# Side-chain swaps in an antibody Fv against a bacterial sulfur carrier

The starting design is an antibody Fv modeled against the sulfur carrier subunit of bacterial molybdopterin synthase. All structures and binding effects here are computed, and none has been tested experimentally.

Target: MPNKLKIQYFALLREQRGLDEETVETKAATAEQLYEELVQKHGFGLPTSSLKVAVNDDFADWNAPLNDGDNVVFIPPVAGG

Starting design: VH: EVQLEQSGAELMKPGASVKISCKATGYLFPYANIEWIKQRPGHSLEWIGEIFQAFGETYYNEKVKGKVTFTADASSNTAYMQLSSLTSEDSAVYYCARSFLSVNYWGQGTTLTVSS VL: DIELTQSPATLSVTPGDSVSLSCRASQSVIKNLHWYQQKSHESPRLLIKYASKLVSGIPSRFSGSGSGTDFTLSINSVETEDFGVYFCQQRQHGTGTFGGGTKLDIK

Folding the sequences together gives this model.
Amino acid sequence: MPNKLKIQYFALLREQRGLDEETVETKAATAEQLYEELVQKHGFGLPTSSLKVAVNDDFADWNAPLNDGDNVVFIPPVAGG
Amino acid sequence: EVQLEQSGAELMKPGASVKISCKATGYLFPYANIEWIKQRPGHSLEWIGEIFQAFGETYYNEKVKGKVTFTADASSNTAYMQLSSLTSEDSAVYYCARSFLSVNYWGQGTTLTVSS
Amino acid sequence: DIELTQSPATLSVTPGDSVSLSCRASQSVIKNLHWYQQKSHESPRLLIKYASKLVSGIPSRFSGSGSGTDFTLSINSVETEDFGVYFCQQRQHGTGTFGGGTKLDIK
């Protein structure tokens, strides 16, 4: 069964996707697999090495497992403070 | 430990503007949000919107668009909510809170009274 | 907009009783449903996140269950400090809608 996930986008990713959030169905098992799937669908230009990912409001590793109903956030680089 | 400290109570006349502050202490993480919530007496909590200061992005409840403006000062770790064209319907306790990338924290609330 | 209906509106109990509070969403929020407690003259406090995850520092007598549209907050053996208002919140959509609240009163 594919998972239903909420995804939130910021900055360049939001601009490239054209949405600040969406719900997707996916068989991706990890955050990295999900991001790779989204790169193929939407042409995101940022590699995972330049991003952080959060799952259910906590930072996660890119190999973190995804479960149905998870909220996944891709966090692009921030401008210097 | 994060703490959110809000500015004091405000008594305002209809038509005025007010700016409520929310200062974060014990917090150095730039990715977190500050969200704002309204609570009128005898009513539930109403989400107003949020600011992600690291990205310069603001999101507003459609029902308050044009009434509310969020800003932030990174050097003082302070977020602000400005309410314009005040009416008696704006009388409420306003909370700032954070819910992203950390433990959920709420400010103590700022009571706004709009009275002629 | 997603509406959250909390029931009952008021629940009167004696300390030591166990209670269940209901939150029903007008459409599925999967598990993106969160519970808060607000005591008189205080700001809200998060108790449960993502339907069933107890927040660090919250007593274990609190628990949450449910998915989709029907959610329950349970308090096992209510203590005097538990009286107050309980709100549910969904965050499946970005607006973060709150329910109307359930007041837990001393009988």

Numbering runs sequentially along each chain. Binder residues are marked HC (heavy chain) or LC (light chain), and unmarked residues belong to the target.

The HC covers a largely hydrophobic surface. HC Phe52 and HC Phe55 meet Phe10, HC Tyr31 lies against Ile75 and Val78, and HC Phe100 rests on Val73 and Ile75. HC Phe29 and HC Leu101 touch Phe59, while HC Glu57 forms a salt bridge with Arg14. The LC faces more polar ground: LC Tyr50 sits against Asn56, Asp57 and Asn71, LC Lys31 pairs with Asp70, and the CDR-L3 backbone hydrogen-bonds to Lys6 and Glu21.

## 1. LC Gln92Met

Given LC Gln92Met, the model expects improved binding. The glutamine in this CDR-L3 position hydrogen-bonds to Thr23 and, through its backbone, to Lys6. Methionine instead packs against Lys6, and LC Lys31 settles closer to Asp70. A flexible nonpolar side chain may suit the hydrocarbon stem of the lysine better than an amide does. This variant becomes the current lead.

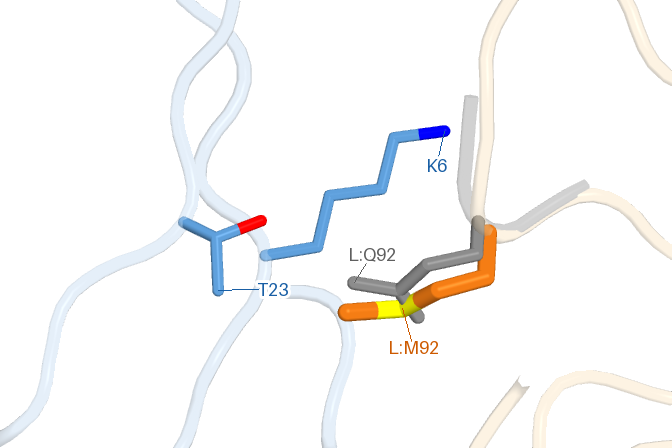
LC Gln92Met beside Lys6 and Thr23, with the old side chain gray, the new one orange and target residues blue. Dashes in these pictures mark polar contacts in a single prediction; the description keeps to bonds found in a majority of the models.

## 2. LC His93Gln + LC Gly94Ser

The modeled complex suggests that LC His93Gln + LC Gly94Ser loosens binding relative to the current lead. LC Gln93 only grazes Lys6 and Glu21, where histidine has no steady contact. LC Ser94 turns glycine's glancing contact with Glu21 into hydrogen bonding. However, packing is lost between LC Met92 and Lys6, HC Phe100 and Ala54, and HC Leu101 and Asp58. Those losses may outweigh the polar gain, though neither swap can be singled out. Both are dropped.

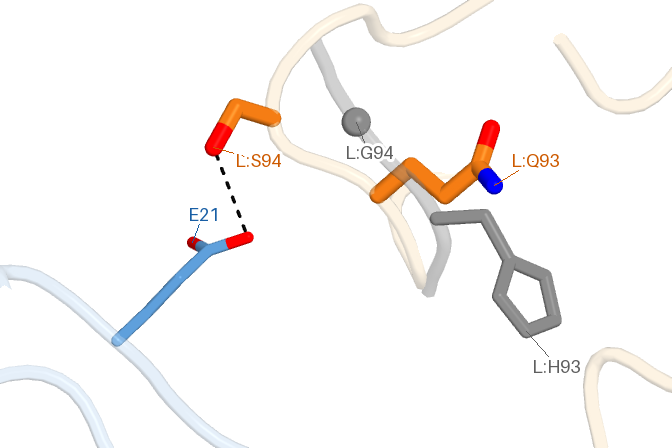
LC His93Gln + LC Gly94Ser near Glu21.

## 3. LC Tyr50Leu

In the LC Tyr50Leu variant, predicted recognition of the target is far poorer. The CDR-L2 tyrosine spans Asn56, Asp57 and Asn71 and hydrogen-bonds to Asp57. Leucine reaches only Asn56, and a new hydrogen bond from LC Asn32 to Asn71 does not compensate. This polar patch seems to suit a broad ring with a polar tip, so the tyrosine stays.

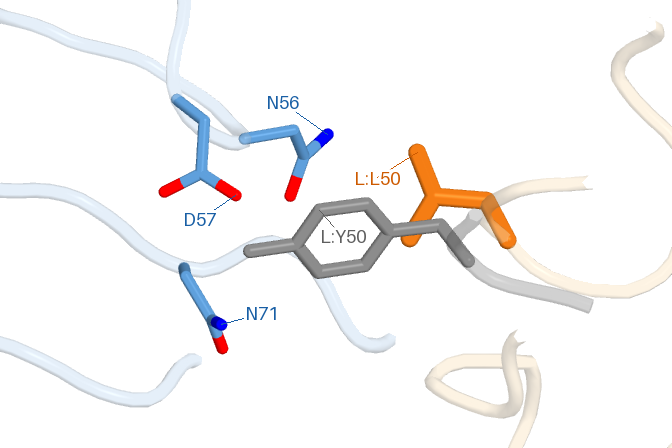
LC Tyr50Leu with Asn56, Asp57 and Asn71.

## 4. HC Tyr31Ala + HC Ser99Glu + LC Tyr50Trp

Following HC Tyr31Ala + HC Ser99Glu + LC Tyr50Trp, predicted binding is greatly reduced. The model finds no reliable placement, so only the old contacts offer clues. Alanine removes the ring that lies on Lys52, Ile75 and Val78. Glutamate brings negative charge to a position near Asp57, and tryptophan replaces the hydroxyl-bearing LC Tyr50 with something bulkier. Any of these could be responsible, and none is kept.

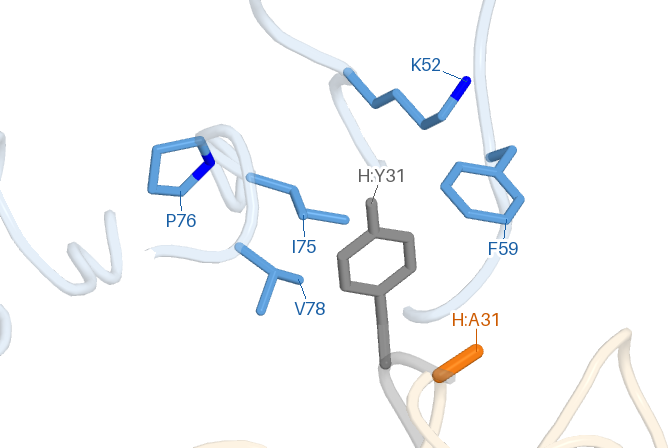
HC Tyr31Ala, laid onto the earlier design's pose, with Lys52, Phe59, Ile75, Pro76 and Val78.

## 5. HC Phe55Tyr

Given HC Phe55Tyr, the model expects essentially unaltered binding. The CDR-H2 ring stays on Phe10, Pro76 and Val78, trades Ile75 for Ala11, and gains a hydrogen bond to the Pro76 backbone. Elsewhere, HC Phe100 leaves Ala54 and HC Leu101 loses its backbone hydrogen bond with Asp57. Gains and losses appear to cancel, and the current lead stands.

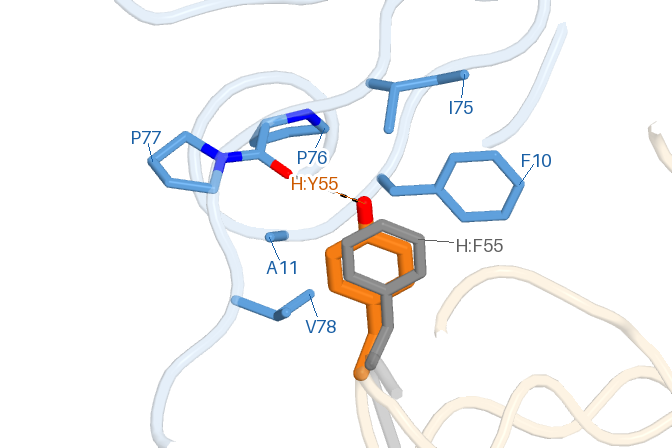
HC Phe55Tyr among Phe10, Ala11, Ile75, Pro76 and Val78.

## 6. HC Tyr31Phe + HC Phe52Ile + HC Leu101Lys

The modeled complex suggests that HC Tyr31Phe + HC Phe52Ile + HC Leu101Lys loosens binding. HC Phe31 keeps Ile75 and picks up Phe10, but gives up Lys52 and Val78. HC Ile52 still touches Phe10. HC Lys101 retains Phe59 and the backbone bond with Asp57, yet loses Asp58 and forms no salt bridge to offset the cost of bringing a charge into the interface. With the swaps made together, the cause is unresolved, and the set is discarded.

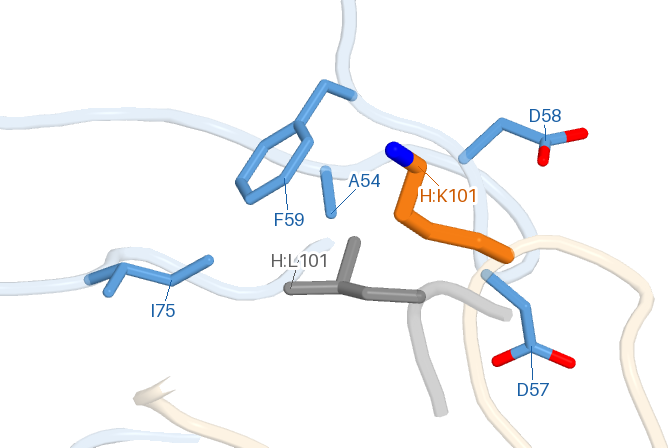
HC Leu101Lys near Ala54, Asp57, Asp58, Phe59 and Ile75.

## 7. HC Phe55Tyr + LC Ile30Leu

In the HC Phe55Tyr + LC Ile30Leu variant, predicted recognition is better. HC Tyr55 again hydrogen-bonds to the Pro76 backbone. In CDR-L1, LC Leu30 keeps the isoleucine's contacts with Lys4 and Gly69 but releases Asp68. CDR-H3 rearranges, with HC Phe100 exchanging Ala54 and Ile75 for Phe10 while HC Leu101 takes over Ile75. LC Lys53 also gains a salt bridge with Asp58.

Since the tyrosine alone is neutral, the gain probably comes from the leucine or from the pairing. Both swaps enter the current lead.

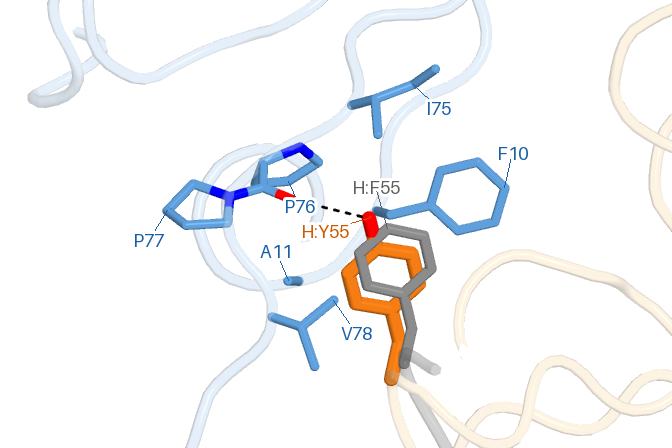
HC Phe55Tyr with Phe10, Ala11, Ile75, Pro76 and Val78.

## 8. HC Tyr55Lys

Following HC Tyr55Lys, predicted binding is sharply reduced, and the model cannot place the Fv with confidence. The tyrosine lies against Phe10, Ala11 and Pro76, whereas lysine offers a narrow, charged chain to this nonpolar site. Phenylalanine and tyrosine perform similarly here, so the ring is probably what matters. HC Tyr55 is retained.

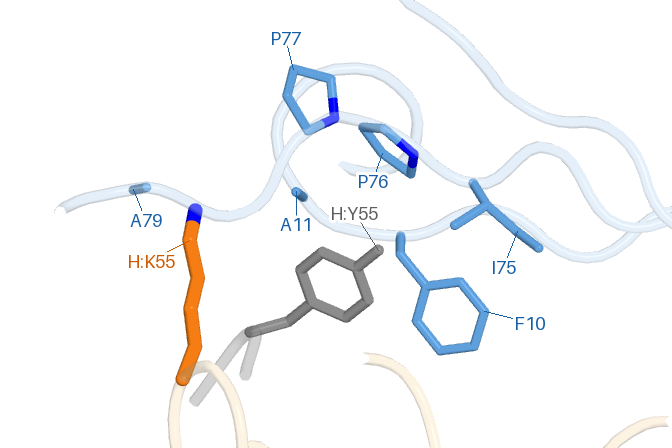
HC Tyr55Lys, laid onto the earlier design's pose, with Phe10, Ala11, Ile75 and Pro76.

## 9. LC Arg91Lys

Given LC Arg91Lys, the model expects about the same binding. Both residues hydrogen-bond to Lys6 through their own backbone, which likely explains why one basic side chain can stand in for the other. The current lead keeps arginine.

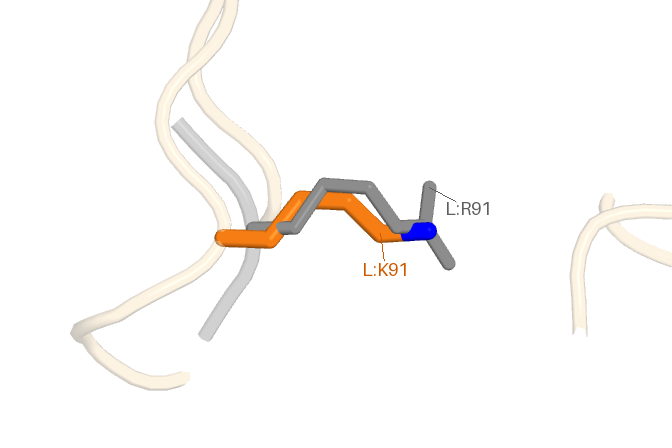
LC Arg91Lys, with no target residue close enough to be drawn.

## 10. HC Leu101Arg

The modeled complex suggests that HC Leu101Arg loosens binding. Leucine rests on Phe59 and Ile75. Arginine leaves both, hydrogen-bonding to Gln8 and forming a salt bridge with Glu21 while its backbone bonds to Asp57. This also brings it close to the like-charged Lys6. Lost hydrophobic packing and charge repulsion plausibly cost more than the new polar bonds return, and the leucine stays.

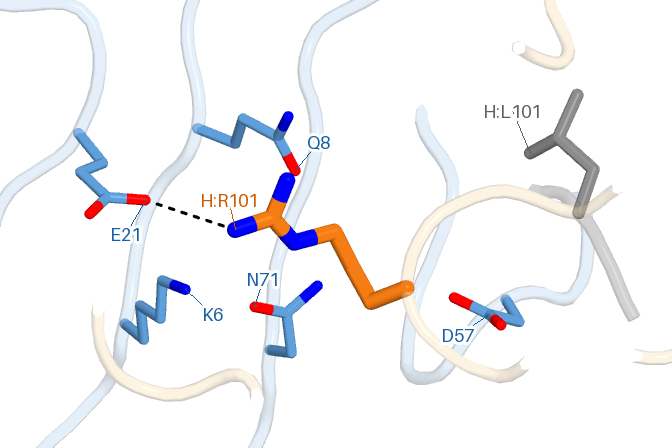
HC Leu101Arg, with the old binder laid onto the new pose, near Lys6, Gln8, Glu21, Asp57 and Asn71.

## 11. HC Phe52Ile

In the HC Phe52Ile variant, predicted recognition is poorer. Isoleucine still touches Phe10, but HC Tyr59 leaves Asp20, HC Leu101 leaves Ile75, and HC Phe100 shifts from Val73 to Ile75. An aromatic ring may seat CDR-H2 against Phe10 better than a smaller, branched side chain. The swap is not kept, and it may also have contributed to the decline in variant 6.

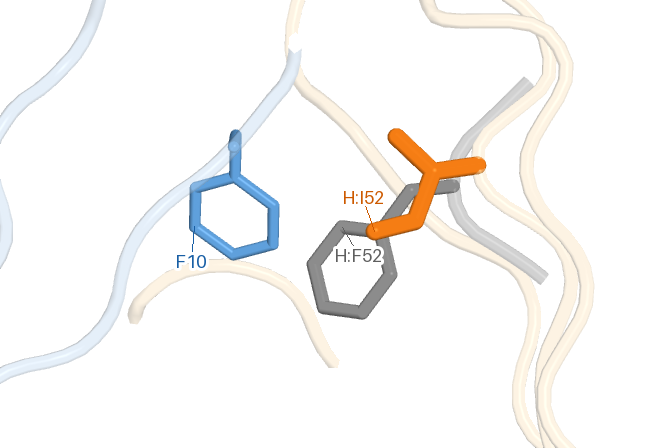
HC Phe52Ile against Phe10.

## 12. LC Leu30Phe

Following LC Leu30Phe, predicted binding is reduced. The ring keeps Lys4 and Gly69 and adds Asp68. Meanwhile, LC Lys31 loses Gly69, LC Tyr50 loses Asn71, and the salt bridge between LC Lys53 and Asp58 disappears. The extra bulk may nudge the LC away from its other partners, so LC Leu30 remains.

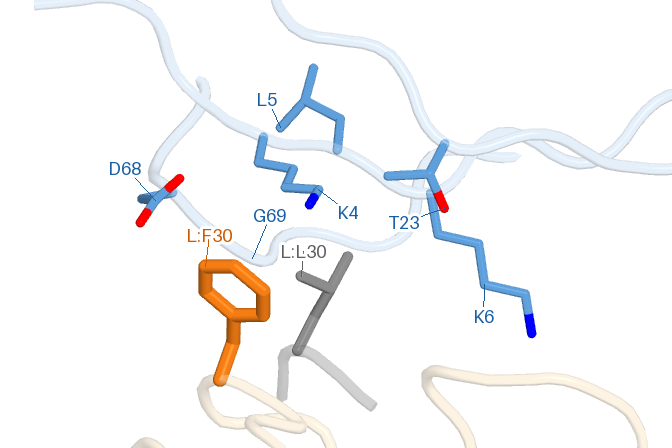
LC Leu30Phe near Lys4, Lys6, Asp68 and Gly69.

## 13. HC Ile34Ser + HC Ser99Gly + HC Val103Pro

Given HC Ile34Ser + HC Ser99Gly + HC Val103Pro, the model expects improved binding. HC positions 34 and 103 have no steady target contact before or after, and HC position 99 only brushes Asp57.

The changes appear elsewhere. Asp57 gives up hydrogen bonds with LC Tyr50 and HC Ser102, and gains one from the HC Leu101 backbone along with a salt bridge to framework residue LC Lys49. HC Tyr31 also picks up Lys52. Glycine and proline alter backbone preferences, so a reshaped CDR-H3 is a plausible cause, although no single swap can be credited. All three join the current lead.

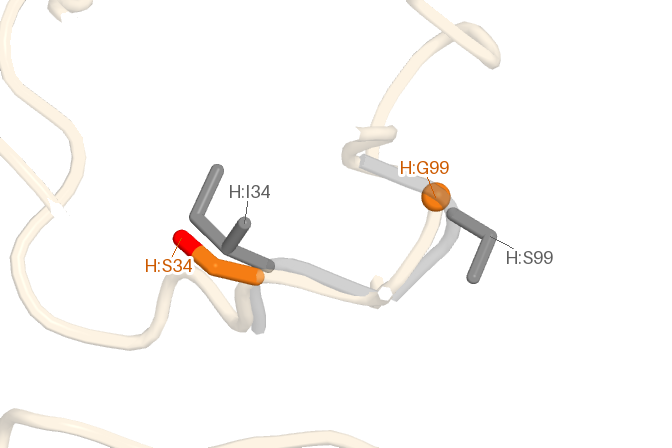
HC Ser99Gly + HC Ile34Ser, with no target residue close enough to be drawn.

## 14. HC Gln53Pro + LC His93Gln

The modeled complex suggests that HC Gln53Pro + LC His93Gln greatly loosens binding, to the point that no dependable pose emerges. The old contacts explain little, since HC Gln53 has no steady partner and LC His93 only skims Glu21. Proline might distort CDR-H2 between HC Phe52 and HC Tyr55. However, LC His93Gln also appears in the weaker variant 2 and cannot be ruled out. Neither is kept.

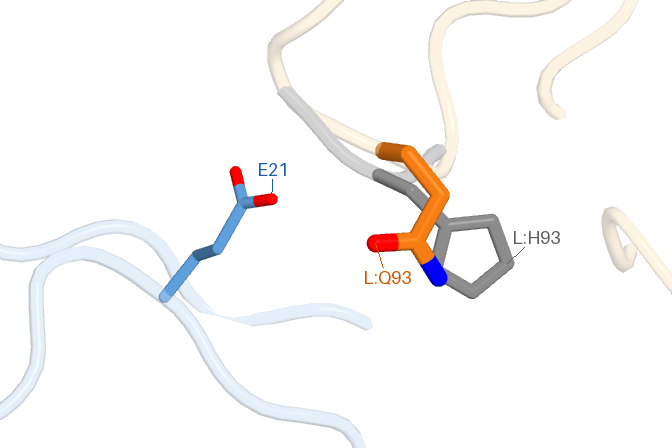
LC His93Gln near Glu21.

## 15. HC Pro30Ile + HC Ala32Glu

In the HC Pro30Ile + HC Ala32Glu variant, predicted recognition is much poorer. HC position 30 stays at the fringe of Val78, and HC position 32 still has no steady contact. Their CDR-H1 neighbors lose ground, with HC Phe29 leaving Phe59 and HC Tyr31 leaving Lys52. Removing the proline or adding a larger, charged residue may unsettle the loop that presents these rings. The pair is dropped.

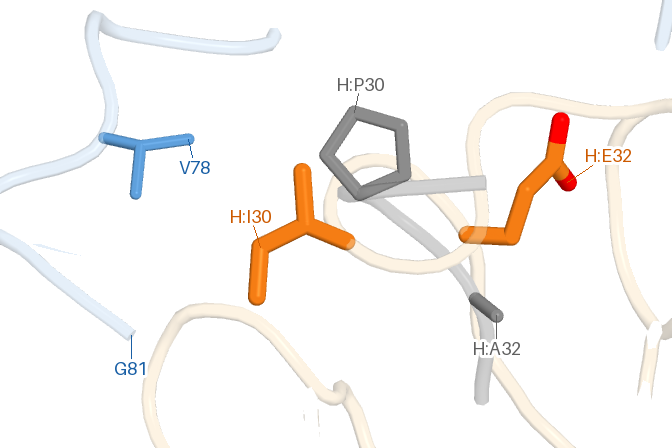
HC Pro30Ile + HC Ala32Glu near Val78 and Gly81.

## 16. LC Thr95Gln

Following LC Thr95Gln, predicted binding is essentially unaltered. Neither residue makes steady contact with the target. LC Leu30 gains Lys6 and the LC His93 backbone bonds to Glu21, while the links from LC Lys31 to Asp70, the LC Met92 backbone to Lys6, and HC Tyr31 to Lys52 lapse. These shifts seem to balance, and threonine stays.

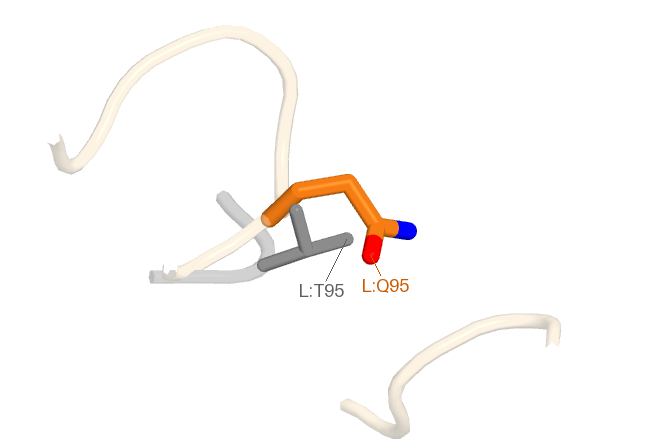
LC Thr95Gln, with no target residue close enough to be drawn.

## The final design and what the target favors

Variant 13 is the best design overall, with a confidently modeled interface and far better predicted binding than the start. It carries HC Ile34Ser + HC Phe55Tyr + HC Ser99Gly + HC Val103Pro + LC Ile30Leu + LC Gln92Met.

Final design: VH: EVQLEQSGAELMKPGASVKISCKATGYLFPYANSEWIKQRPGHSLEWIGEIFQAYGETYYNEKVKGKVTFTADASSNTAYMQLSSLTSEDSAVYYCARGFLSPNYWGQGTTLTVSS VL: DIELTQSPATLSVTPGDSVSLSCRASQSVLKNLHWYQQKSHESPRLLIKYASKLVSGIPSRFSGSGSGTDFTLSINSVETEDFGVYFCQQRMHGTGTFGGGTKLDIK

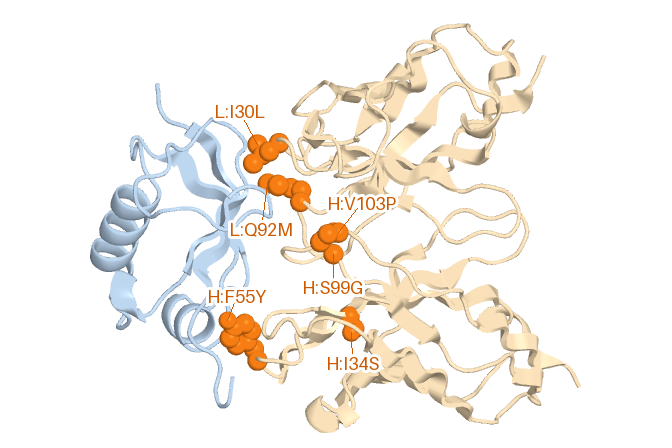
The whole final complex, with the target pale blue, the binder pale orange and side chains that differ from the start as orange spheres.

The predictions favor hydrophobic coverage of Phe10, Phe59, Val73, Ile75, Pro76 and Val78. That means aromatic rings at HC positions 52 and 55 and leucine at HC position 101, supported by HC Phe29, HC Tyr31 and HC Phe100. On the LC side, they favor tyrosine at position 50 over Asn56, Asp57 and Asn71, a medium-sized aliphatic residue at position 30, and methionine at position 92 against Lys6.

Positive charge sits well opposite the acidic loop residues, where LC Lys49, LC Lys53 and LC Lys31 meet Asp57, Asp58 and Asp70. The predictions disfavor it at HC positions 55 and 101, and they disfavor replacing HC Phe52 or LC Tyr50 with an aliphatic residue or putting a ring at LC position 30. New polar bonds are not enough when packing is lost. Residues with little target contact also deserve care, since swapping them can shift predicted binding either way, probably through the shape of the loops.